The target is an F5/8 type C domain-containing protein.

Target sequence: MKKIGEYTCRGRVKRNTTQRITLFDGRFDTGYKVTSFYVLPEDPTVAAEDVTGVLATEPGAATLDWNLGDQRQIAWAGNKSDSSSSTQMTVIDPDNFIVEDLFFYGDNPFGSTSRVNYMITMEKYETTDWRGALAMVRNSAQSSSSTT

Starting binder sequence: DSVPDLSKRELRRVLRRLRREAKRIGGSATRTYSDGSSITVTYDPNKKKYTSLIIRYLPDGEDYQIFTYREN

Co-folded model of the target and the binder:
Amino acid sequence: MKKIGEYTCRGRVKRNTTQRITLFDGRFDTGYKVTSFYVLPEDPTVAAEDVTGVLATEPGAATLDWNLGDQRQIAWAGNKSDSSSSTQMTVIDPDNFIVEDLFFYGDNPFGSTSRVNYMITMEKYETTDWRGALAMVRNSAQSSSSTT
Amino acid sequence: DSVPDLSKRELRRVLRRLRREAKRIGGSATRTYSDGSSITVTYDPNKKKYTSLIIRYLPDGEDYQIFTYREN
Repeated sequence: MKKIGEYTCRGRVKRNTTQRITLFDGRFDTGYKVTSFYVLPEDPTVAAEDVTGVLATEPGAATLDWNLGDQRQIAWAGNKSDSSSSTQMTVIDPDNFIVEDLFFYGDNPFGSTSRVNYMITMEKYETTDWRGALAMVRNSAQSSSSTT
Repeated sequence: DSVPDLSKRELRRVLRRLRREAKRIGGSATRTYSDGSSITVTYDPNKKKYTSLIIRYLPDGEDYQIFTYREN
């Protein structure tokens, strides 16, 4: 695969919502790899915020129910802040490869503010042909079955 | 209206038009929508590369997304 560009998506959304992350290219021979994922509170001066986010390949998997065993969830991030400190956590599946849109779910279930900020960076890749992309999908399926 | 919640084909068509215009002028070409959303394509004639920027307002009128694509 050949890296052909870099894609960044950032924004602010209402908590407890799922947001489609539109990827520009409808080509069947391209895909994206998520390289960074962060969530931030709406107001960094408000204490006791507990901001969460997840990236998923399907909207039904973009939920507060974090499950690293669910292959549809590919990245998880948290930002917990207090009046004197904050902690940022990010986990990304290193083998992620996205050929369709992503879905972001953000929440702040115990905090007082109603919005979540997010930032996602990705690398865009081109395969040599669609047969190469098909082979990659087959390899992913074989890898998944080998773990049972 | 906003940045179209169009099929990927129609978004690609708008981007293609903006890329052509940006190259023609050697700079930036922008499509603006009534809700303040926009699509901008910038061409760098020295590097011969494009950058795309989408600003999409959400229905609440307060929040938005920013998408940026940079060619290698």

All structures and changes in binding described here are predicted by computation, and none has been measured in an experiment.

## Mutant 1: position 72

With isoleucine in place of Asn72, the modelled interaction is about as strong as in the starting binder, which remains the current lead. Both residues form a backbone hydrogen bond with target Ile4. Isoleucine cannot make asparagine's additional bond to the backbone of target Lys3, so that bond appears dispensable.

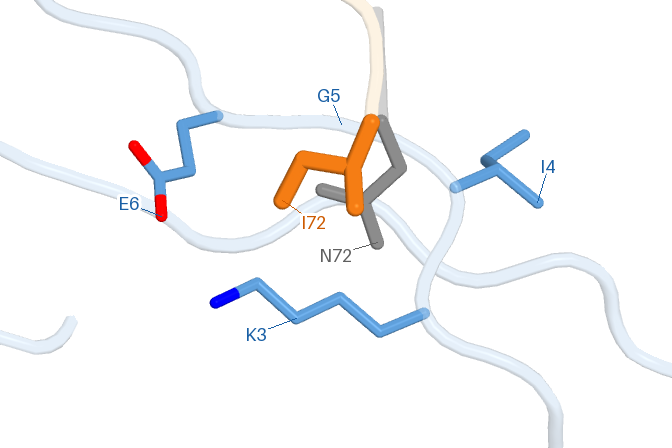
Isoleucine (orange) in place of Asn72 (gray), with target Lys3, Ile4, Gly5 and Glu6 in blue. Throughout, dashed lines are the polar contacts of just the one model drawn; the text counts only contacts that most of the models share.

## Mutant 2: positions 70 and 71

Threonine in place of Arg70 and aspartate in place of Glu71 weaken the modelled interaction. Thr70 preserves the backbone pairing with target Glu6, and Asp71 gains a salt bridge to target Lys124. However, binder Tyr69 loses its hold on target Ile4, Gly5 and Glu6, which may outweigh the new bridge.

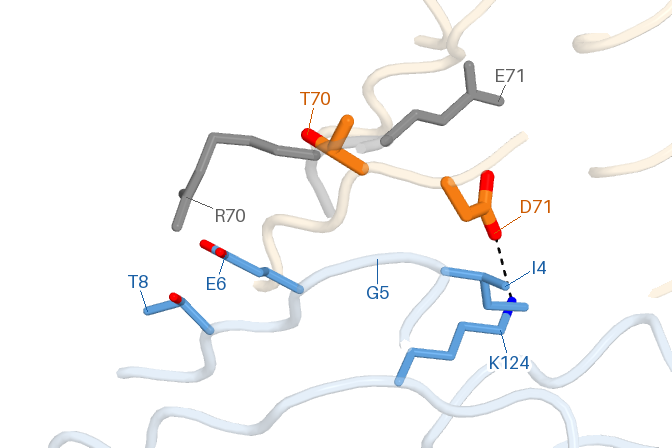
Threonine and aspartate in place of Arg70 and Glu71, with target Glu6 and Lys124.

## Mutant 3: positions 65 and 69

With valine in place of Gln65 and arginine in place of Tyr69, the modelled interaction gets much weaker. Valine cannot reproduce glutamine's hydrogen bonds to the target's Tyr118 and Arg20 backbone. Arginine still reaches target Tyr7, but abandons tyrosine's other contacts and brings positive charge near target Lys124. Either substitution could be responsible.

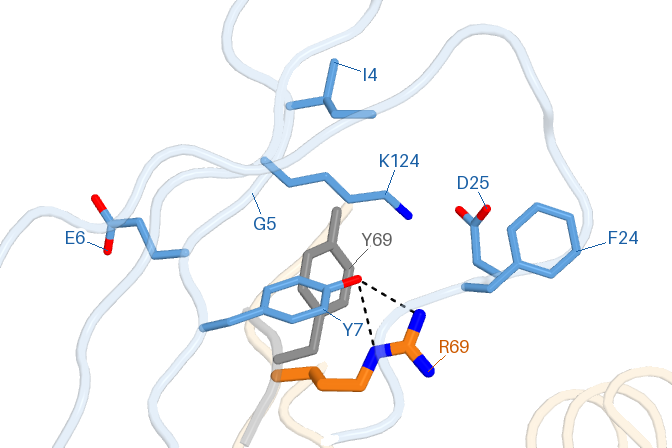
Arginine in place of Tyr69, with target Tyr7, Phe24 and Lys124.

## Mutant 4: position 56

Glutamine in place of Arg56 leaves the modelled interaction essentially unchanged. The arginine, on the binder's third strand, only grazes target Gln19 and Arg20, and glutamine makes no lasting contact. There seems to be little to lose here.

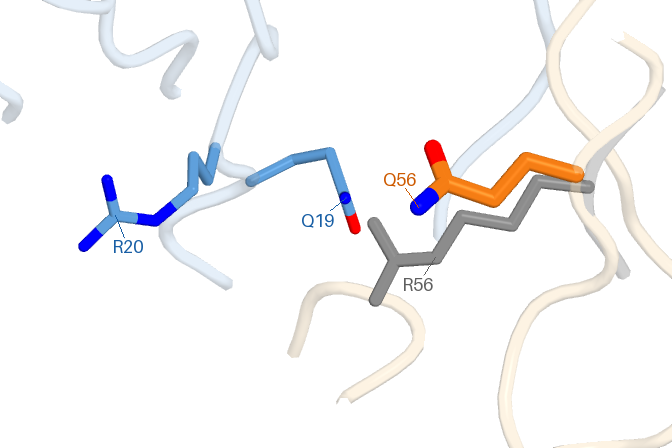
Glutamine in place of Arg56, with target Gln19 and Arg20.

## Mutant 5: positions 11 and 71

Tyrosine in place of Leu11, together with valine in place of Glu71, makes the modelled interaction far weaker. From the binder's helix, the larger Tyr11 reaches target Thr22 and Phe24, while Val71 stays peripheral. Binder Gln65 and Tyr69 lose hydrogen bonds to the target backbone, but other bonds form, so the contacts do not readily explain so large a drop.

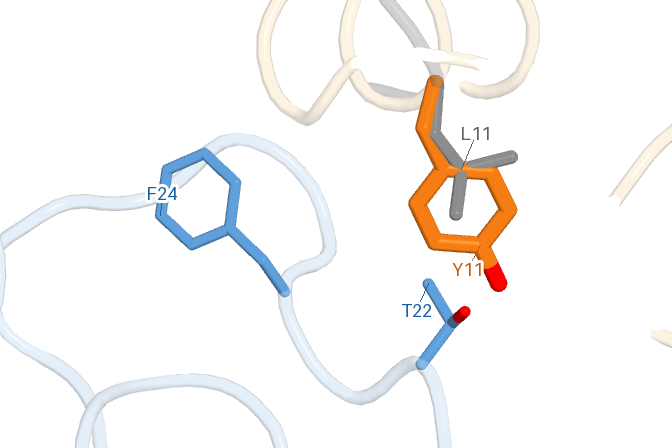
Tyrosine in place of Leu11, with target Thr22 and Phe24 and the earlier binder superimposed on the new pose.

## Mutant 6: positions 63 and 67

This mutant has glutamine in place of Asp63 and isoleucine in place of Phe67, and its modelled interaction is much weaker. Neutral glutamine touches target Val13 but forfeits the salt bridges to target Arg12 and Arg115. Isoleucine retains target Tyr7 and Cys9 while losing Ile21, Thr22 and Phe24. This pair alone cannot separate lost charge from lost packing.

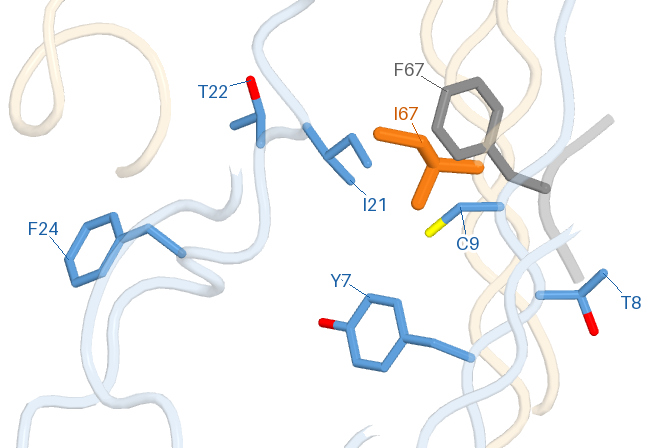
Isoleucine in place of Phe67, with target Tyr7, Cys9, Ile21, Thr22 and Phe24.

## Mutant 7: positions 52 and 62

With alanine in place of Ser52 and aspartate in place of Glu62, the modelled interaction holds steady. Ser52 has only a glancing contact with target Phe24 to lose. The shorter Asp62 stays negative but no longer reaches target Arg115, and binder Asp63 also releases that arginine. These particular salt bridges therefore seem nonessential.

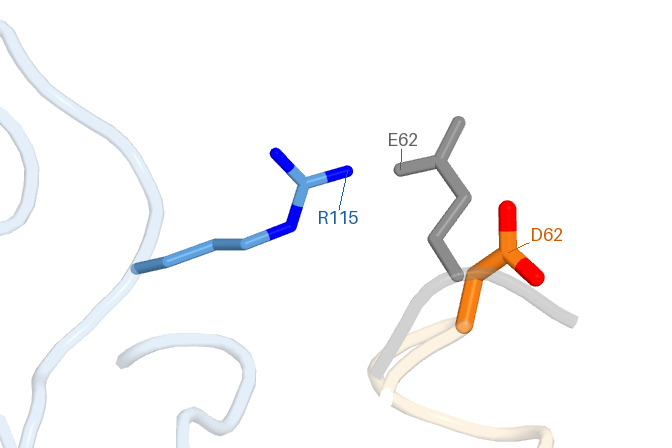
Aspartate in place of Glu62, with target Arg115.

## Mutant 8: positions 12 and 65

Valine in place of the binder's Arg12 and isoleucine in place of Gln65 give a weaker modelled interaction. Val12 settles against target Asp25. Ile65 lies against target Val13 and Tyr118 but cannot make glutamine's hydrogen bonds. Nonpolar contact may be a poor replacement for them, although the helix substitution could also contribute.

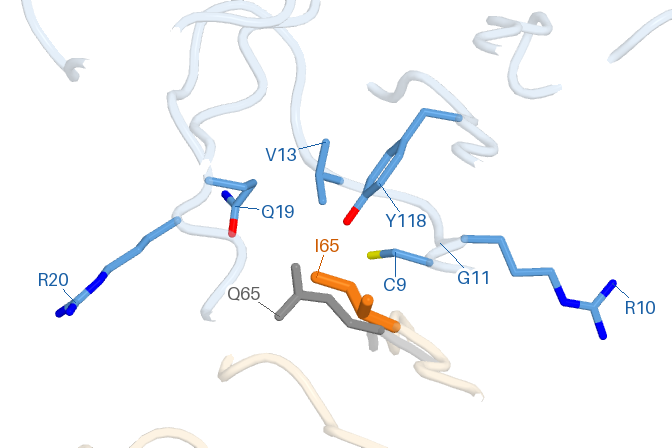
Isoleucine in place of Gln65, with target Val13, Gln19, Arg20 and Tyr118.

## Mutant 9: position 62

Glutamine in place of Glu62 weakens the modelled interaction. The side chain keeps its size but loses its charge, and the salt bridge to target Arg115 becomes a hydrogen bond. Since aspartate is tolerated in mutant 7 without any bridge, negative charge near this basic patch probably matters more than a specific pairing.

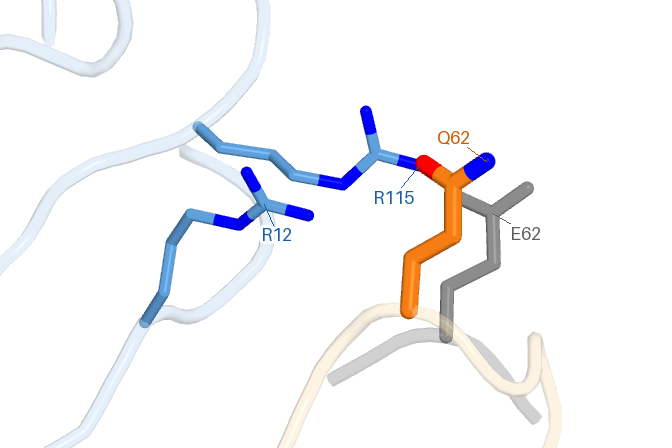
Glutamine in place of Glu62, with target Arg12 and Arg115.

## Mutant 10: positions 15 and 65

With histidine in place of Leu15 and leucine in place of Gln65, the modelled interaction gets weaker. Histidine still meets target Phe24, though as a more polar partner. Leu65 contacts target Gly11, Gln19 and Tyr118 without hydrogen bonding. Every nonpolar replacement of Gln65 so far accompanies a loss, but always alongside another substitution.

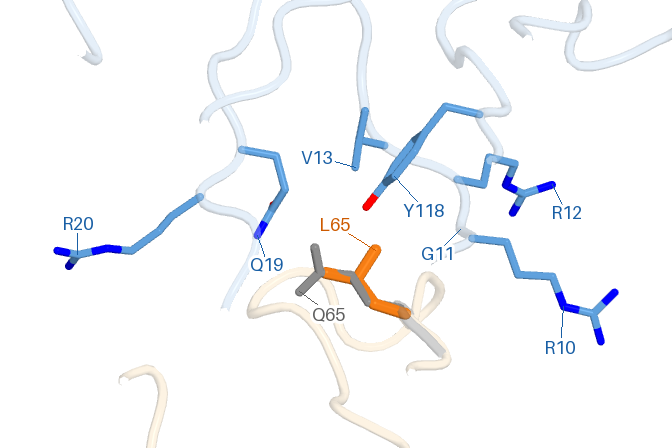
Leucine in place of Gln65, with target Gly11, Gln19, Arg20 and Tyr118.

## Mutant 11: position 64

Aspartate in place of Tyr64 makes the modelled interaction weaker. Tyrosine only skims the target, whereas Asp64 gains a backbone hydrogen bond with target Arg12, so the local contacts do not explain the loss. One possibility is that aspartate, a poor strand former, unsettles the binder's fourth strand, which pairs with the target.

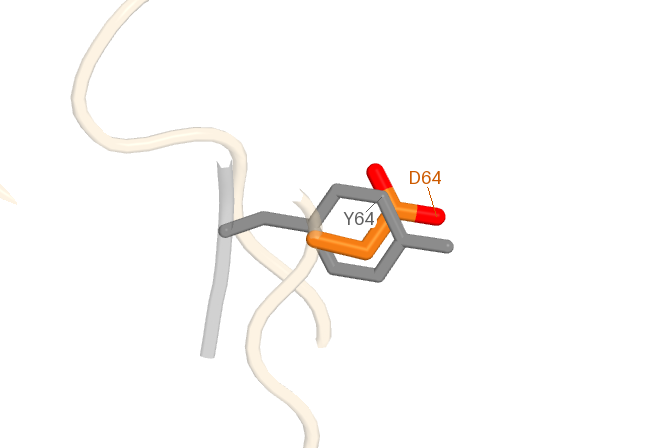
Aspartate in place of Tyr64, with no target residue near enough to be shown.

## Mutant 12: position 67

Isoleucine in place of Phe67, now alone, has little effect on the modelled interaction. The smaller side chain again keeps target Tyr7 and Cys9 and gives up Ile21, Thr22 and Phe24. This tolerance points to the replacement of Asp63 as the likely cause of the drop in mutant 6.

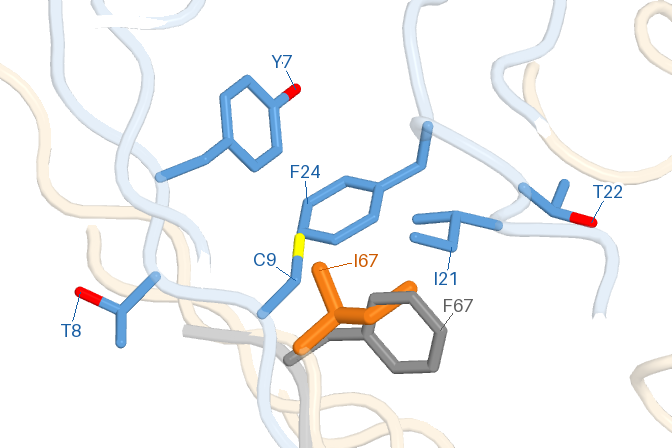
Isoleucine in place of Phe67, with target Tyr7, Cys9, Ile21, Thr22 and Phe24.

## Mutant 13: positions 11 and 67

With isoleucine in place of Leu11 and valine in place of Phe67, the modelled interaction stays about the same. Ile11 rests against target Thr22, and even the small Val67 reaches target Tyr7 and Cys9. Hydrophobic contact with these two apparently suffices without an aromatic ring.

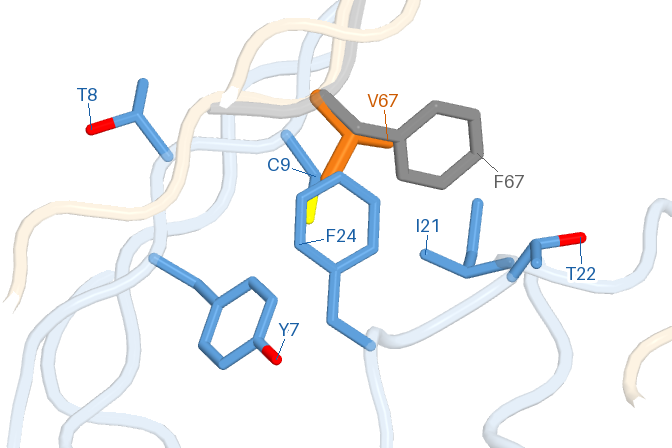
Valine in place of Phe67, with target Tyr7, Cys9 and Phe24.

## Mutant 14: position 12

Alanine in place of the binder's Arg12 leaves the modelled interaction much as it is. Shortening this helix side chain removes only a marginal contact with target Arg27, suggesting that it contributes little in the starting binder.

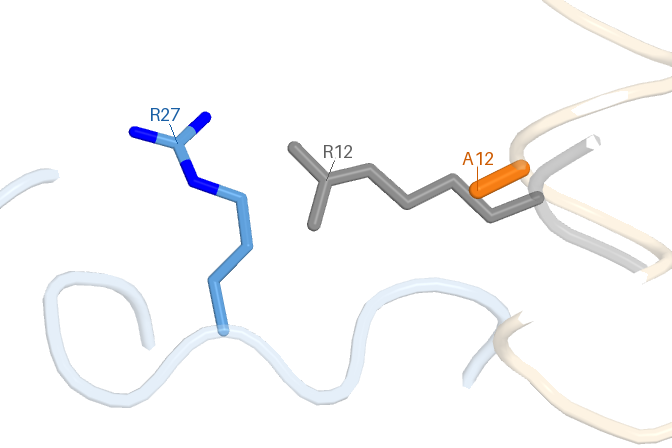
Alanine in place of binder Arg12, with target Arg27.

## Mutant 15: position 63

Tryptophan in place of Asp63 sharply weakens the modelled interaction. The bulky, neutral ring loses the salt bridges to target Arg12 and Arg115 and scarcely reaches the target. Glutamine also fares badly here, so the missing charge is the likely cause. Because mutant 7 tolerates losing the Arg115 bridges, target Arg12 may be the more important partner.

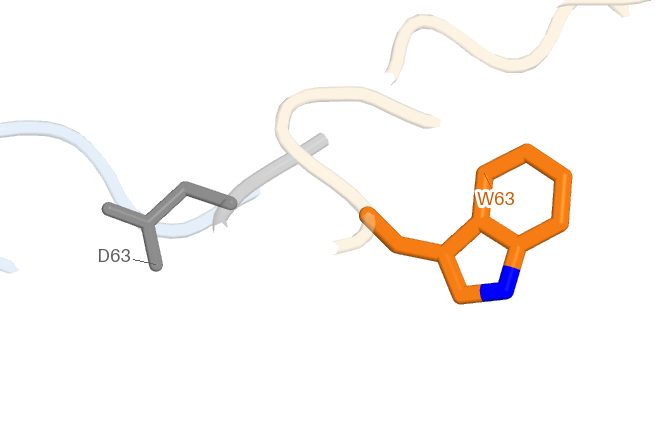
Tryptophan in place of Asp63, with the earlier binder superimposed on the new pose and no target residue near enough to be shown.

## Mutant 16: positions 64 and 72

With tryptophan in place of Tyr64 and aspartate in place of Asn72, the modelled interaction gets stronger. Trp64 forms the same backbone bond to target Arg12 as Asp64 does, but an aromatic residue generally suits a strand better. Asp72 keeps the backbone pairing with target Ile4 and adds a salt bridge to target Lys3, despite the nearby negative charge of target Glu6. Neither substitution can be credited alone, and both pass into the new current lead.

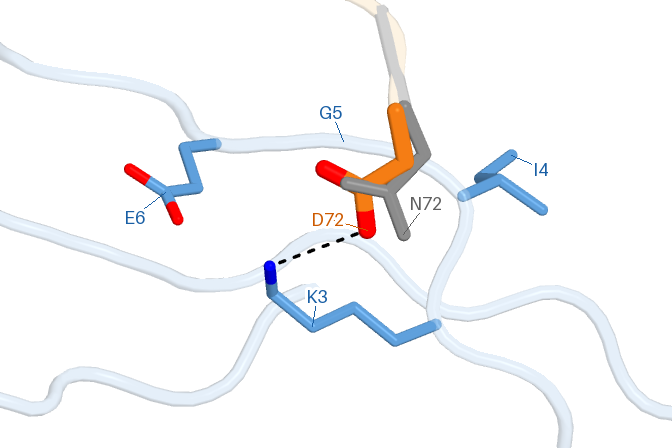
Aspartate in place of Asn72, with target Lys3, Ile4, Gly5 and Glu6.

## Mutant 17: position 67

Isoleucine in place of Phe67, added to the current lead, strengthens the modelled interaction and is carried forward. Ile67 keeps target Tyr7 and Cys9 and exchanges Ile21, Thr22 and Phe24 for Leu23. Farther away, binder Gly61 gains hydrogen bonds to target Lys14 and Gln19. Binder Asp60 and Glu62 release target Arg115, and Glu62 pairs with Lys14 instead. The same substitution is neutral in mutant 12, so its benefit seems to depend on Trp64, Asp72 or both.

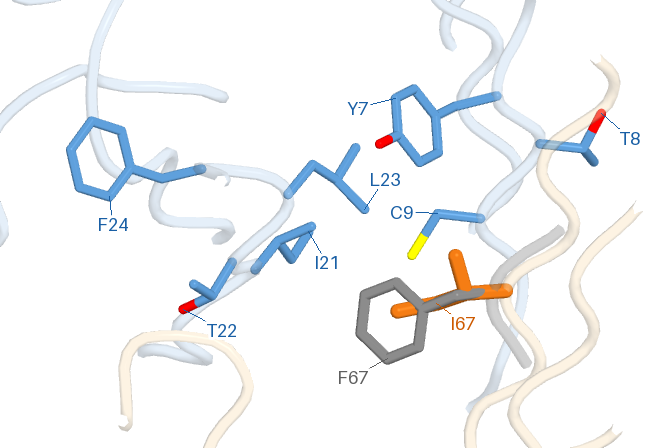
Isoleucine in place of Phe67, with target Tyr7, Cys9, Leu23 and Phe24.

## Mutant 18: position 70

With tyrosine in place of Arg70, the modelled interaction becomes much weaker. The backbone bond to target Glu6 survives, but the salt bridge that arginine makes with it in the current lead is gone. Binder Gly61 and Glu62 also lose their new bonds. Together with mutant 2, this suggests a preference for positive charge here.

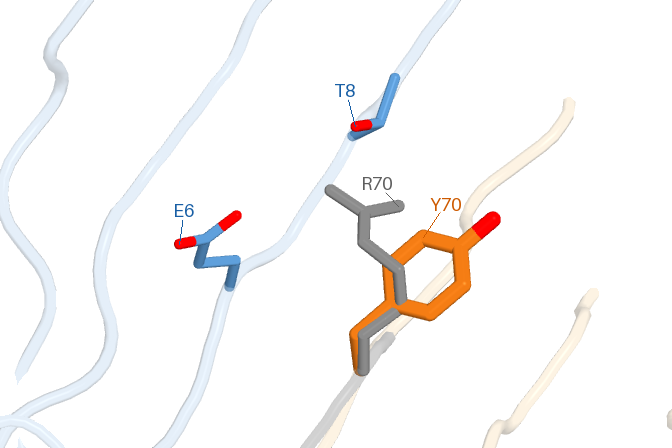
Tyrosine in place of Arg70, with target Glu6 and Thr8.

## What the target wants

The best design is mutant 17, whose modelled interaction is far stronger than the starting binder's and whose interface is predicted with confidence. It carries Trp64, Ile67 and Asp72.

Final binder sequence: DSVPDLSKRELRRVLRRLRREAKRIGGSATRTYSDGSSITVTYDPNKKKYTSLIIRYLPDGEDWQIITYRED

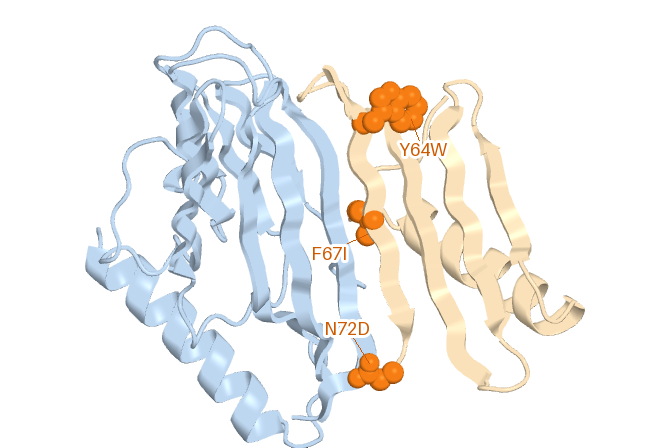
The final complex, with the target pale blue, the binder pale orange and the substituted side chains as orange spheres.

The predictions favor a binder whose fourth strand and flanking loops pair, backbone to backbone, with the target from Ile4 to Lys14. Along this stretch they favor complementary charges: binder Asp63 facing target Arg12 and Arg115, an acidic residue at 62 near target Lys14 or Arg115, and binder Arg70 opposite target Glu6. Aspartate at 72, beside target Lys3, is favored in combination with tryptophan at 64.

Binder position 67 suits a hydrophobic side chain against target Tyr7 and Cys9, with isoleucine preferred to phenylalanine once Trp64 and Asp72 are present. Binder Gln65, which hydrogen bonds to target Tyr118, and binder Tyr69, which lies across target Gly5 to Tyr7, appear worth keeping, although that evidence comes from paired substitutions.

The predictions disfavor removing the charge at binder positions 62, 63 or 70 and placing aspartate at 64. Less certainly, they disfavor nonpolar residues at 65 and arginine at 69. No mutant with an altered helix improves predicted binding, even when it adds contacts.